The target is a HIT family protein: MNCPFCTLPKERIVLSNSFGLVIRDGYPISPGHTLVIPHRHIGSFFELEPDERDSLFLLLEESKRGLDKEFQPDGYNIGINDGPSAGQTVPHLHIHLIPRYKYDQEDPRDGVRWIIPEKAKYWTS

The starting antibody Fv, with its heavy and light chains each numbered sequentially: VH: EVQLQQSGPELVKPGASVKMSCKASGYTFTSNLSNWVKQSHGKSLEWIGRINLFNGKTFYNQKFKGKATLTVDKSSRTAHMELRSLTSADSALYFCVRTSTFDSFAMNYWGQGTTVTVSS VL: DILLTQSPAILSVSPGERVSFSCRASQSVSMSLHWYQQRTNGSPRLVIKYISMLMSGIPSRFSGSGSGTDFTLSINSVESEDIADYYCQQNYDDPYTFGGGTKLEIK

Modelled complex:
Amino acid sequence: MNCPFCTLPKERIVLSNSFGLVIRDGYPISPGHTLVIPHRHIGSFFELEPDERDSLFLLLEESKRGLDKEFQPDGYNIGINDGPSAGQTVPHLHIHLIPRYKYDQEDPRDGVRWIIPEKAKYWTS
Amino acid sequence: EVQLQQSGPELVKPGASVKMSCKASGYTFTSNLSNWVKQSHGKSLEWIGRINLFNGKTFYNQKFKGKATLTVDKSSRTAHMELRSLTSADSALYFCVRTSTFDSFAMNYWGQGTTVTVSS
Amino acid sequence: DILLTQSPAILSVSPGERVSFSCRASQSVSMSLHWYQQRTNGSPRLVIKYISMLMSGIPSRFSGSGSGTDFTLSINSVESEDIADYYCQQNYDDPYTFGGGTKLEIK
């Protein structure tokens, strides 16, 4: 099996620790869109060992610090597509860190709910 | 490979100002941040500040506020640093340093340095 | 400002020996600790980023380790081309700061 996250070129890796690495997304939806990825080839966030989770969260925190300095975003969405029904297309866990900017969406409210657009809006105005 | 070309050496009088430049060769390099570093007598390295080459936003080491001014020519992506009110303490080697395409923080690409000599 | 203290100021070793460079931070810099090599009359060259990530083109005899406040650069079999000054640098907080450097000499 040829996993794109298991064979990343060294030049793509922004930072790395014992259990994970960070890259910029190859198909960014915003400036600075970043992926935090475990070294081990596992598909689900729930397969992580505790020290792996700690390492990935450290990488996430360090990545945010860097993105804040470069891009000065106004906020972030953080998410995981866990499993094919949630839209996972590469079966190697990757945490999305998505910088958000003022006015990048007309109505950014409750961004995560928009994964099911017809049920996202619960407000009237 | 990315190469940074800095302007040539400067011999200047006390009290004067100097403006130096830093330009990347090639068009495949897309770093957003340019850093500047002072090296005194081939030893101590001091970070002066950084500038975002896309939007011109600057961040300075407080020690160099009032001494250094960082600017960018956005059309050419040429970074500039002006040092004002020069004294002998400003005689040093000044590097521009940029990050790689994918890493916004690791200072990977260093220019050759611009020597500033303030003569008494 | 985060102070980086490098020790010793000078390392003198024979070719083929293992050498280690020490860098201590005055407060935690998390992973944001980097190492540079500067040869006489040269520009600094990034050799290791984020504690332990070896840069492309740097020989595998170089390695980095540490955490938080205590960091080490190692060369496991020193060669004459490694004669240089070595600096640690943090970018955890502004201003970025450098250590005072350690000079590597070959006996």

All structures and binding outcomes here are predictions from modeled complexes, not measurements.

Q: Light N91 in CDR-L3 hydrogen-bonds through its backbone to target R65 and K69. If light N91G were made, would predicted binding suffer?

A: Yes, it is predicted to suffer, so the starting design remains the parent sequence. G91 keeps only the R65 bond, and heavy S104 loses its bonds to target R24 and E70. Glycine may loosen a loop that binds through its backbone.

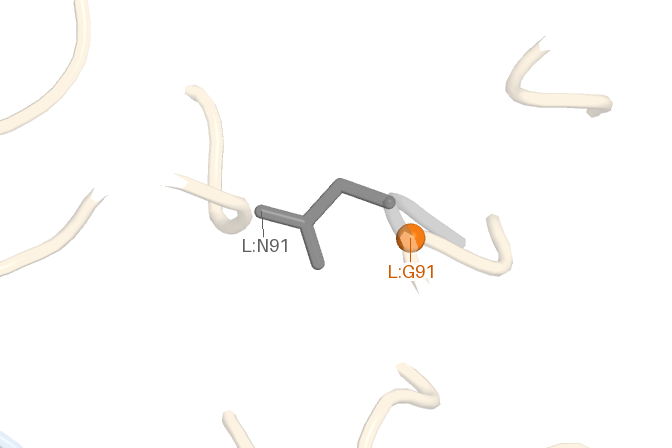
Light N91G, with the old side chain gray and the new orange; target residues, blue in close-ups, are too distant to appear here. Dashes in these pictures mark polar contacts in a single prediction; the description keeps to bonds found in a majority of the models.

Q: Light M31 in CDR-L1 nestles against target L15, N17, L58, L59 and E62. Does light M31H improve modeled recognition?

A: No, modeled recognition worsens sharply, and no reliable binding arrangement emerges. A rigid, polar ring probably cannot replace flexible methionine among these leucines.

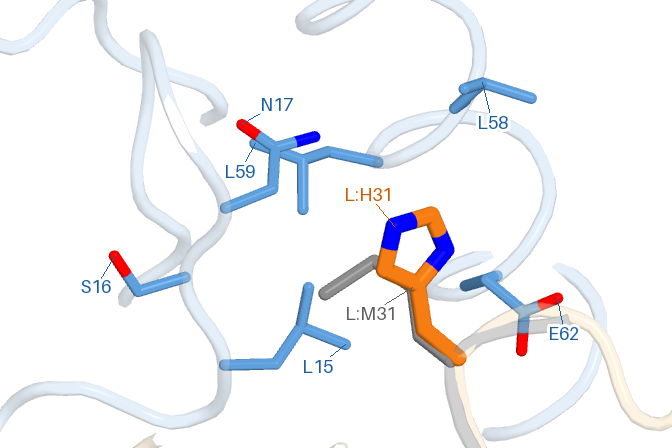
Light M31H with target L15, S16, N17, L58, L59 and E62.

Q: Light framework residue K49 hydrogen-bonds to the backbone of target I13 and V14, while light Y50 in CDR-L2 rests on target L15. Is predicted binding worse or better with light K49T/Y50F?

A: Far worse, and the model cannot place the antibody with confidence. Threonine may be too short to reach the target backbone, or the tyrosine hydroxyl may matter; this trial cannot separate them.

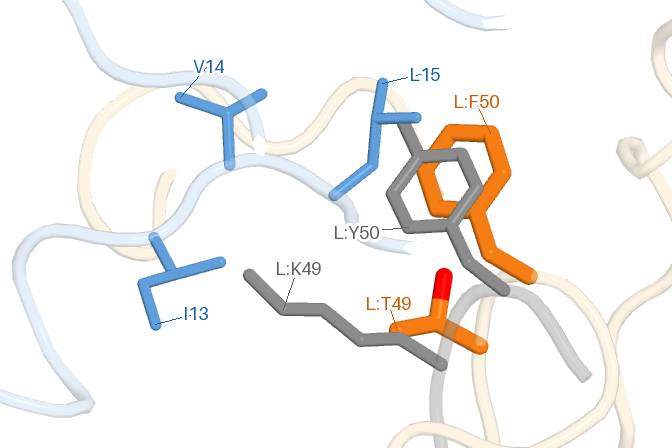
Light K49T/Y50F with target I13, V14 and L15.

Q: Heavy F105 in CDR-H3 lies against target G66 and K69. In predicted binding, is heavy F105L an improvement or a regression over the parent sequence?

A: An improvement, and the mutation joins the parent sequence. Leucine touches the same residues, while light K49 loses its bond to target I13. The contacts do not explain the gain, though a smaller hydrophobic side chain may fit this helix more comfortably.

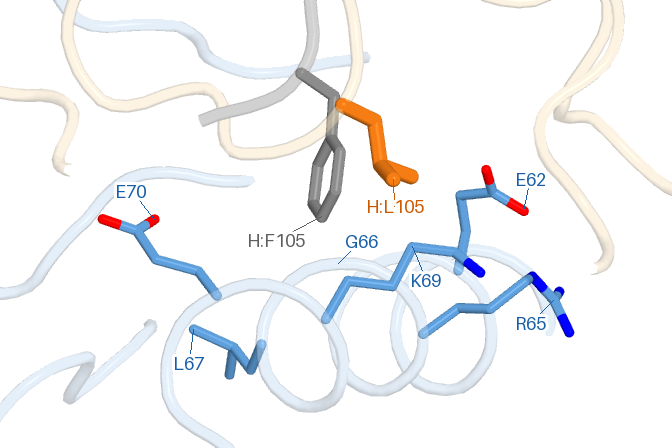
Heavy F105L with target E62, R65, G66, L67, K69 and E70.

Q: Light S30 in CDR-L1 now only grazes target L58, E62 and R65. Would light S30E be expected to hurt binding?

A: Yes, binding is expected to suffer. The glutamate forms a salt bridge with target R65 but sits near target E61 and E62, and light M31 loses touch with target L58. Repulsion plausibly outweighs the new attraction.

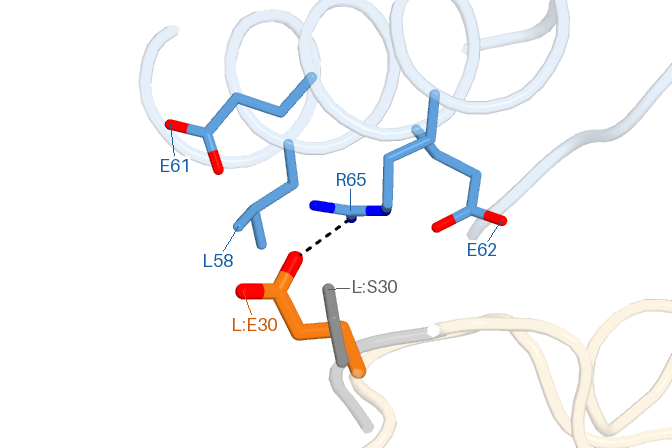
Light S30E with target L58, E61, E62 and R65.

Q: Heavy L33 in CDR-H1 leans on target E70. Does heavy L33F confer better predicted recognition?

A: No, predicted recognition worsens. The ring still meets E70, and new hydrogen bonds appear elsewhere, but heavy N52 loses its bond to the E70 backbone and heavy R50 leaves target K69. The extra bulk may displace neighboring CDR-H2.

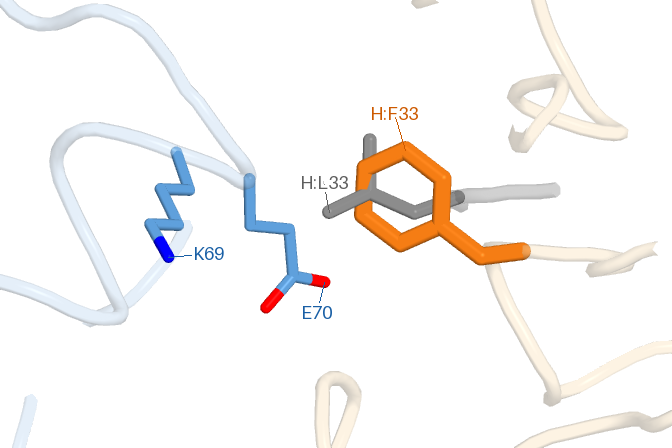
Heavy L33F with target K69 and E70.

Q: Light S32 in CDR-L1 hydrogen-bonds to target E62, and light L54 in CDR-L2 brushes target K10. Is computed binding worse or better with light S32N/L54E?

A: Much worse. Yet N32 keeps the bond, E54 gains a salt bridge with target K10, and heavy K57 bonds to target Q72. These contacts do not account for the drop, and neither mutation can be singled out.

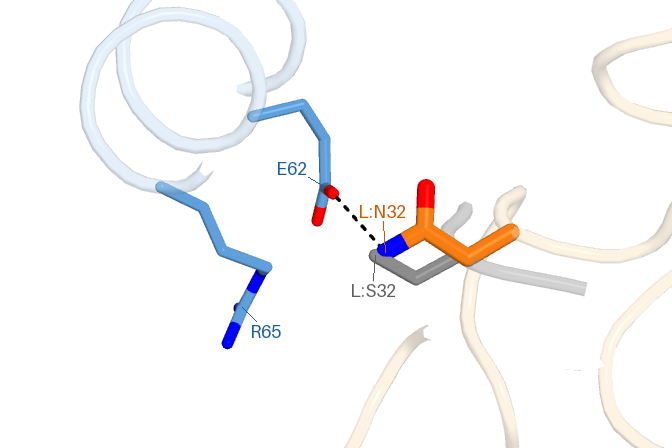
Light S32N with target E62 and R65.

Q: Light L54 skims target K10, while light D94 in CDR-L3 forms a salt bridge with target K69. Is light L54G/D94E a predicted improvement or regression?

A: A regression. G54 bonds to K10 through its backbone and E94 preserves the bridge, while heavy L33 gains contact with target K69 and heavy F59 leaves target Q72. Either added flexibility or the longer acid could be responsible.

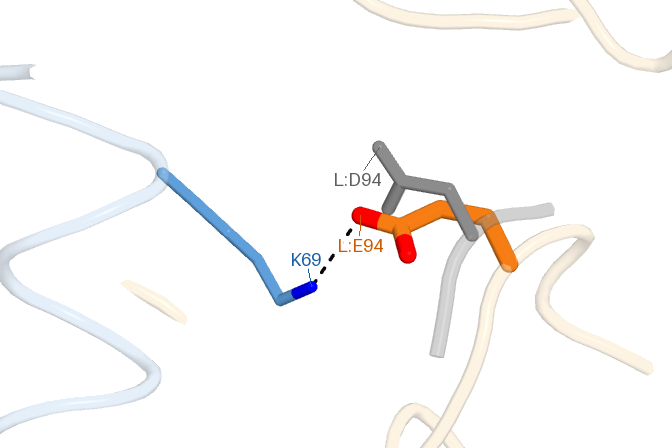
Light D94E with target K69.

Q: Light S30 lies at the fringe of target L58, E62 and R65, and light S32 bonds to E62. If light S30G/S32E were made, would modeled binding suffer?

A: Yes, it suffers in the model. G30 makes no lasting contact. E32 bridges to target R65 and K69 but presses against acidic E62, and light D94 and Y96 lose their hold on K69. Despite added bonds elsewhere in CDR-L3, the glutamate may be taking an existing partner at the price of repulsion, though glycine could also contribute.

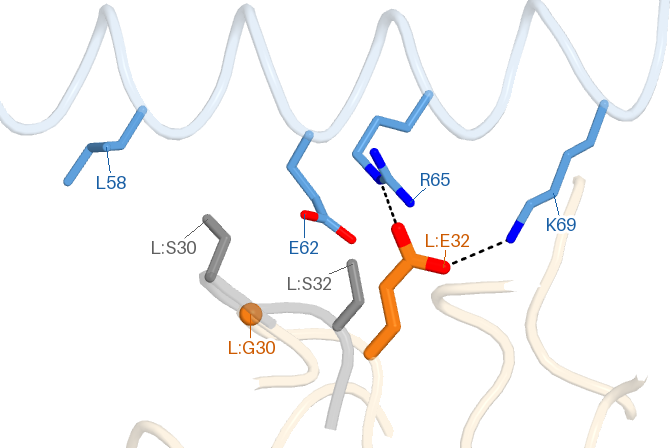
Light S30G/S32E with target L58, E62, R65 and K69.

Q: Light S32 hydrogen-bonds to target E62 in the parent sequence. Does light S32G improve predicted recognition?

A: No; predicted recognition is about the same, and the parent sequence keeps serine. Glycine scarcely reaches E62, heavy S104 gains a bond to the target G66 backbone, and heavy F59 leaves target Q72. The serine's bond appears dispensable, so the earlier variants with larger residues here may have been crowded.

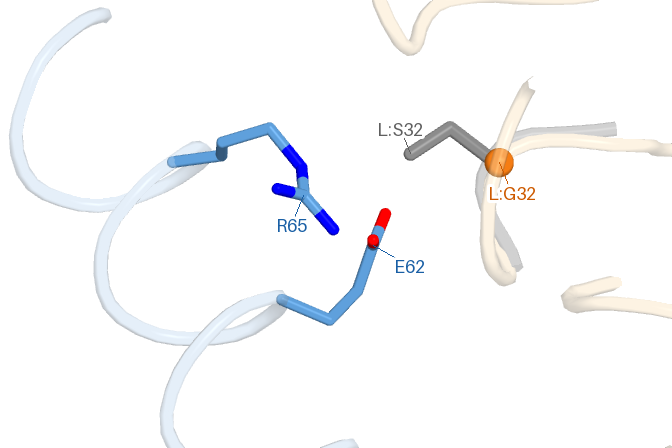
Light S32G with target E62 and R65.

Q: Light D94 pairs its negative charge with target K69. Is predicted binding worse or better with light D94K?

A: Far worse, with no dependable model of the complex. The likely reason is that a salt bridge gives way to repulsion between lysines.

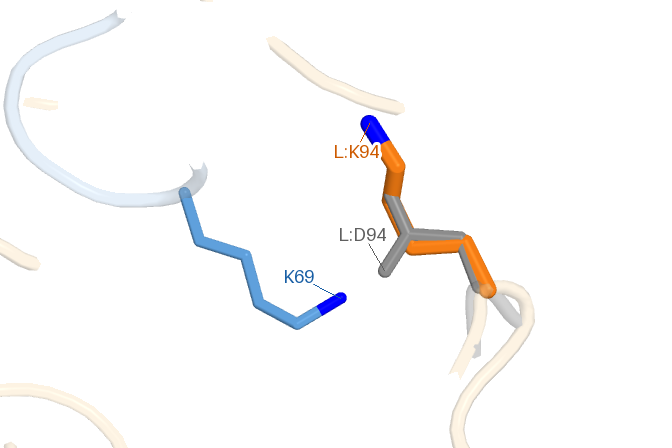
Light D94K, laid onto the parent sequence's pose, with target K69.

Q: Heavy S31 in CDR-H1 just reaches target E70, and light Y50 rests on target L15 and E62. Is heavy S31K with light Y50R a computed improvement or regression?

A: A large regression, leaving the antibody's placement uncertain. Arginine may be a poor substitute for an aromatic ring against L15, but the lysine's effect cannot be separated out.

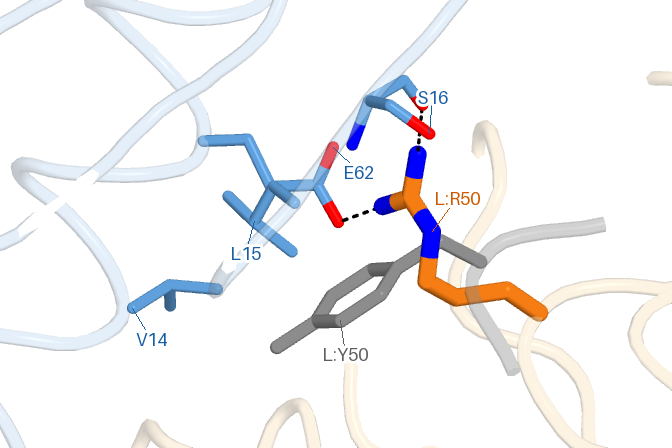
Light Y50R with target V14, L15, S16 and E62.

Q: Heavy D103 in CDR-H3 sits against target V14. Would predicted binding suffer with heavy D103K?

A: Yes, it is predicted to suffer badly. Lysine bonds to the backbone of target E11 instead, and adjacent heavy S104 loses both its hydrogen bond and its packing with target E70. The longer, oppositely charged side chain may pull the loop out of position.

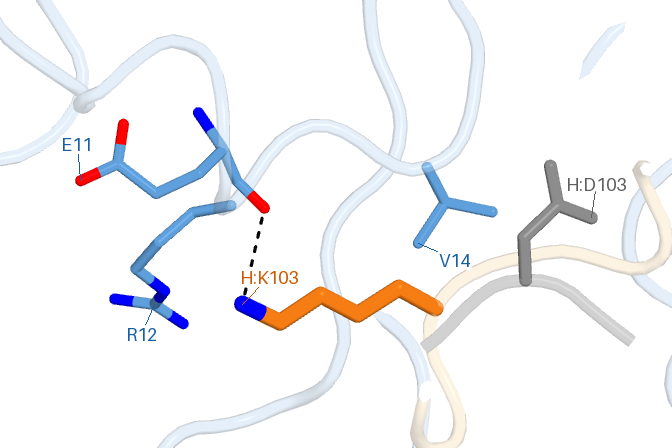
Heavy D103K with target E11, R12 and V14.

Q: Heavy L33 contacts target E70, and light M53 in CDR-L2 covers target V14 and L15. Does heavy L33F with light M53L improve modeled recognition?

A: No, modeled recognition worsens greatly. F33 touches target K69 and E70, and L53 shifts to target I13 and L15. The light chain gains hydrogen bonds, but heavy R50 and K57 lose their target contacts. Since L33F alone costs less, branched leucine probably adds a penalty, perhaps by fitting the target strand less well.

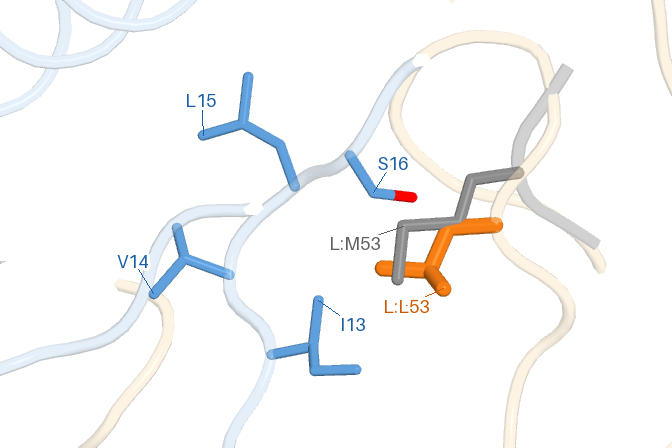
Light M53L with target I13, V14, L15 and S16.

Q: Heavy D103 touches target V14, while light M31 spans target L15, N17, L58, L59 and E62. Is expected binding worse or better with heavy D103N and light M31Y?

A: Much worse. N103 bonds to target T34, and Y31 retains only L58 and E62. Heavy S104 leaves target E70, and light K49 loses its bond to target V14. Both positions also fare poorly when mutated alone to other residues, so either could be the cause.

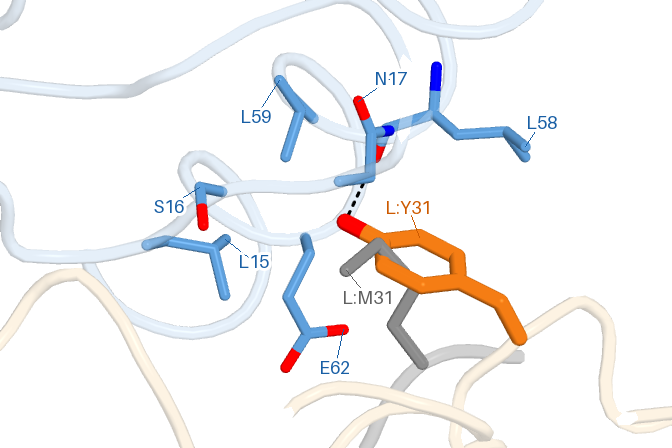
Light M31Y with target L15, S16, N17, L58, L59 and E62.

Q: In CDR-H3, heavy T99 has no consistent target contact, while heavy F102 lies against target R24 and hydrogen-bonds to it through the backbone. Is heavy T99P/F102Y a predicted improvement or regression?

A: An improvement, and both mutations are kept. P99 still makes no regular contact, Y102 preserves the R24 interactions, and heavy S104 gains a bond to the target G66 backbone. Proline may steady the loop, or tyrosine may suit the polar surroundings, but neither is tested alone.

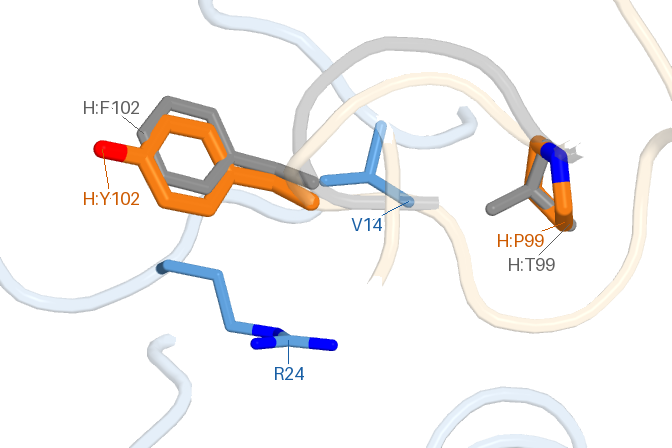
Heavy T99P/F102Y with target V14 and R24.

The best design carries heavy T99P/F102Y/F105L, has a confidently modeled interface, and is predicted to bind far better than the start: VH: EVQLQQSGPELVKPGASVKMSCKASGYTFTSNLSNWVKQSHGKSLEWIGRINLFNGKTFYNQKFKGKATLTVDKSSRTAHMELRSLTSADSALYFCVRPSTYDSLAMNYWGQGTTVTVSS VL: DILLTQSPAILSVSPGERVSFSCRASQSVSMSLHWYQQRTNGSPRLVIKYISMLMSGIPSRFSGSGSGTDFTLSINSVESEDIADYYCQQNYDDPYTFGGGTKLEIK

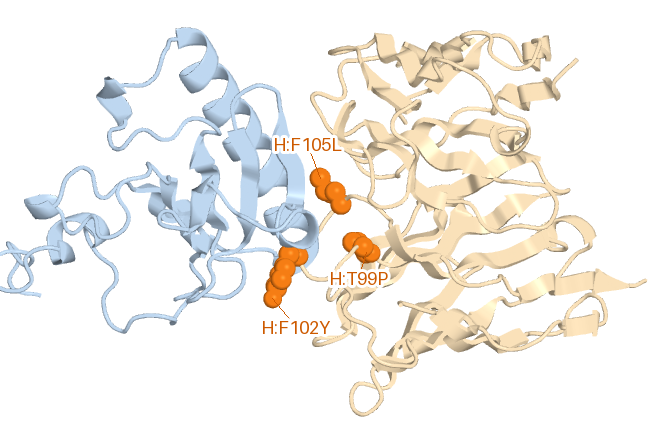
The whole final complex, with the target pale blue, the binder pale orange and side chains that differ from the start as orange spheres.

The predictions favor a binder that covers both the target's V14 and L15 strand and its helical surface from L58 to E70. On the light chain, that means flexible, hydrophobic methionines at 31 and 53, K49 reaching the strand's backbone, aromatic Y50 on target L15, and D94 paired with target K69. Light 32 can be serine or glycine, while light 91 does better as asparagine than glycine.

On the heavy chain, they favor leucine over phenylalanine at 33 and 105, P99 together with Y102, and D103 beside an S104 that bonds to target R24, G66 and E70. They disfavor rings at light 31, acids near target E61 and E62, and lysine at light 94 or heavy 103. An added salt bridge is no guarantee of better predicted binding.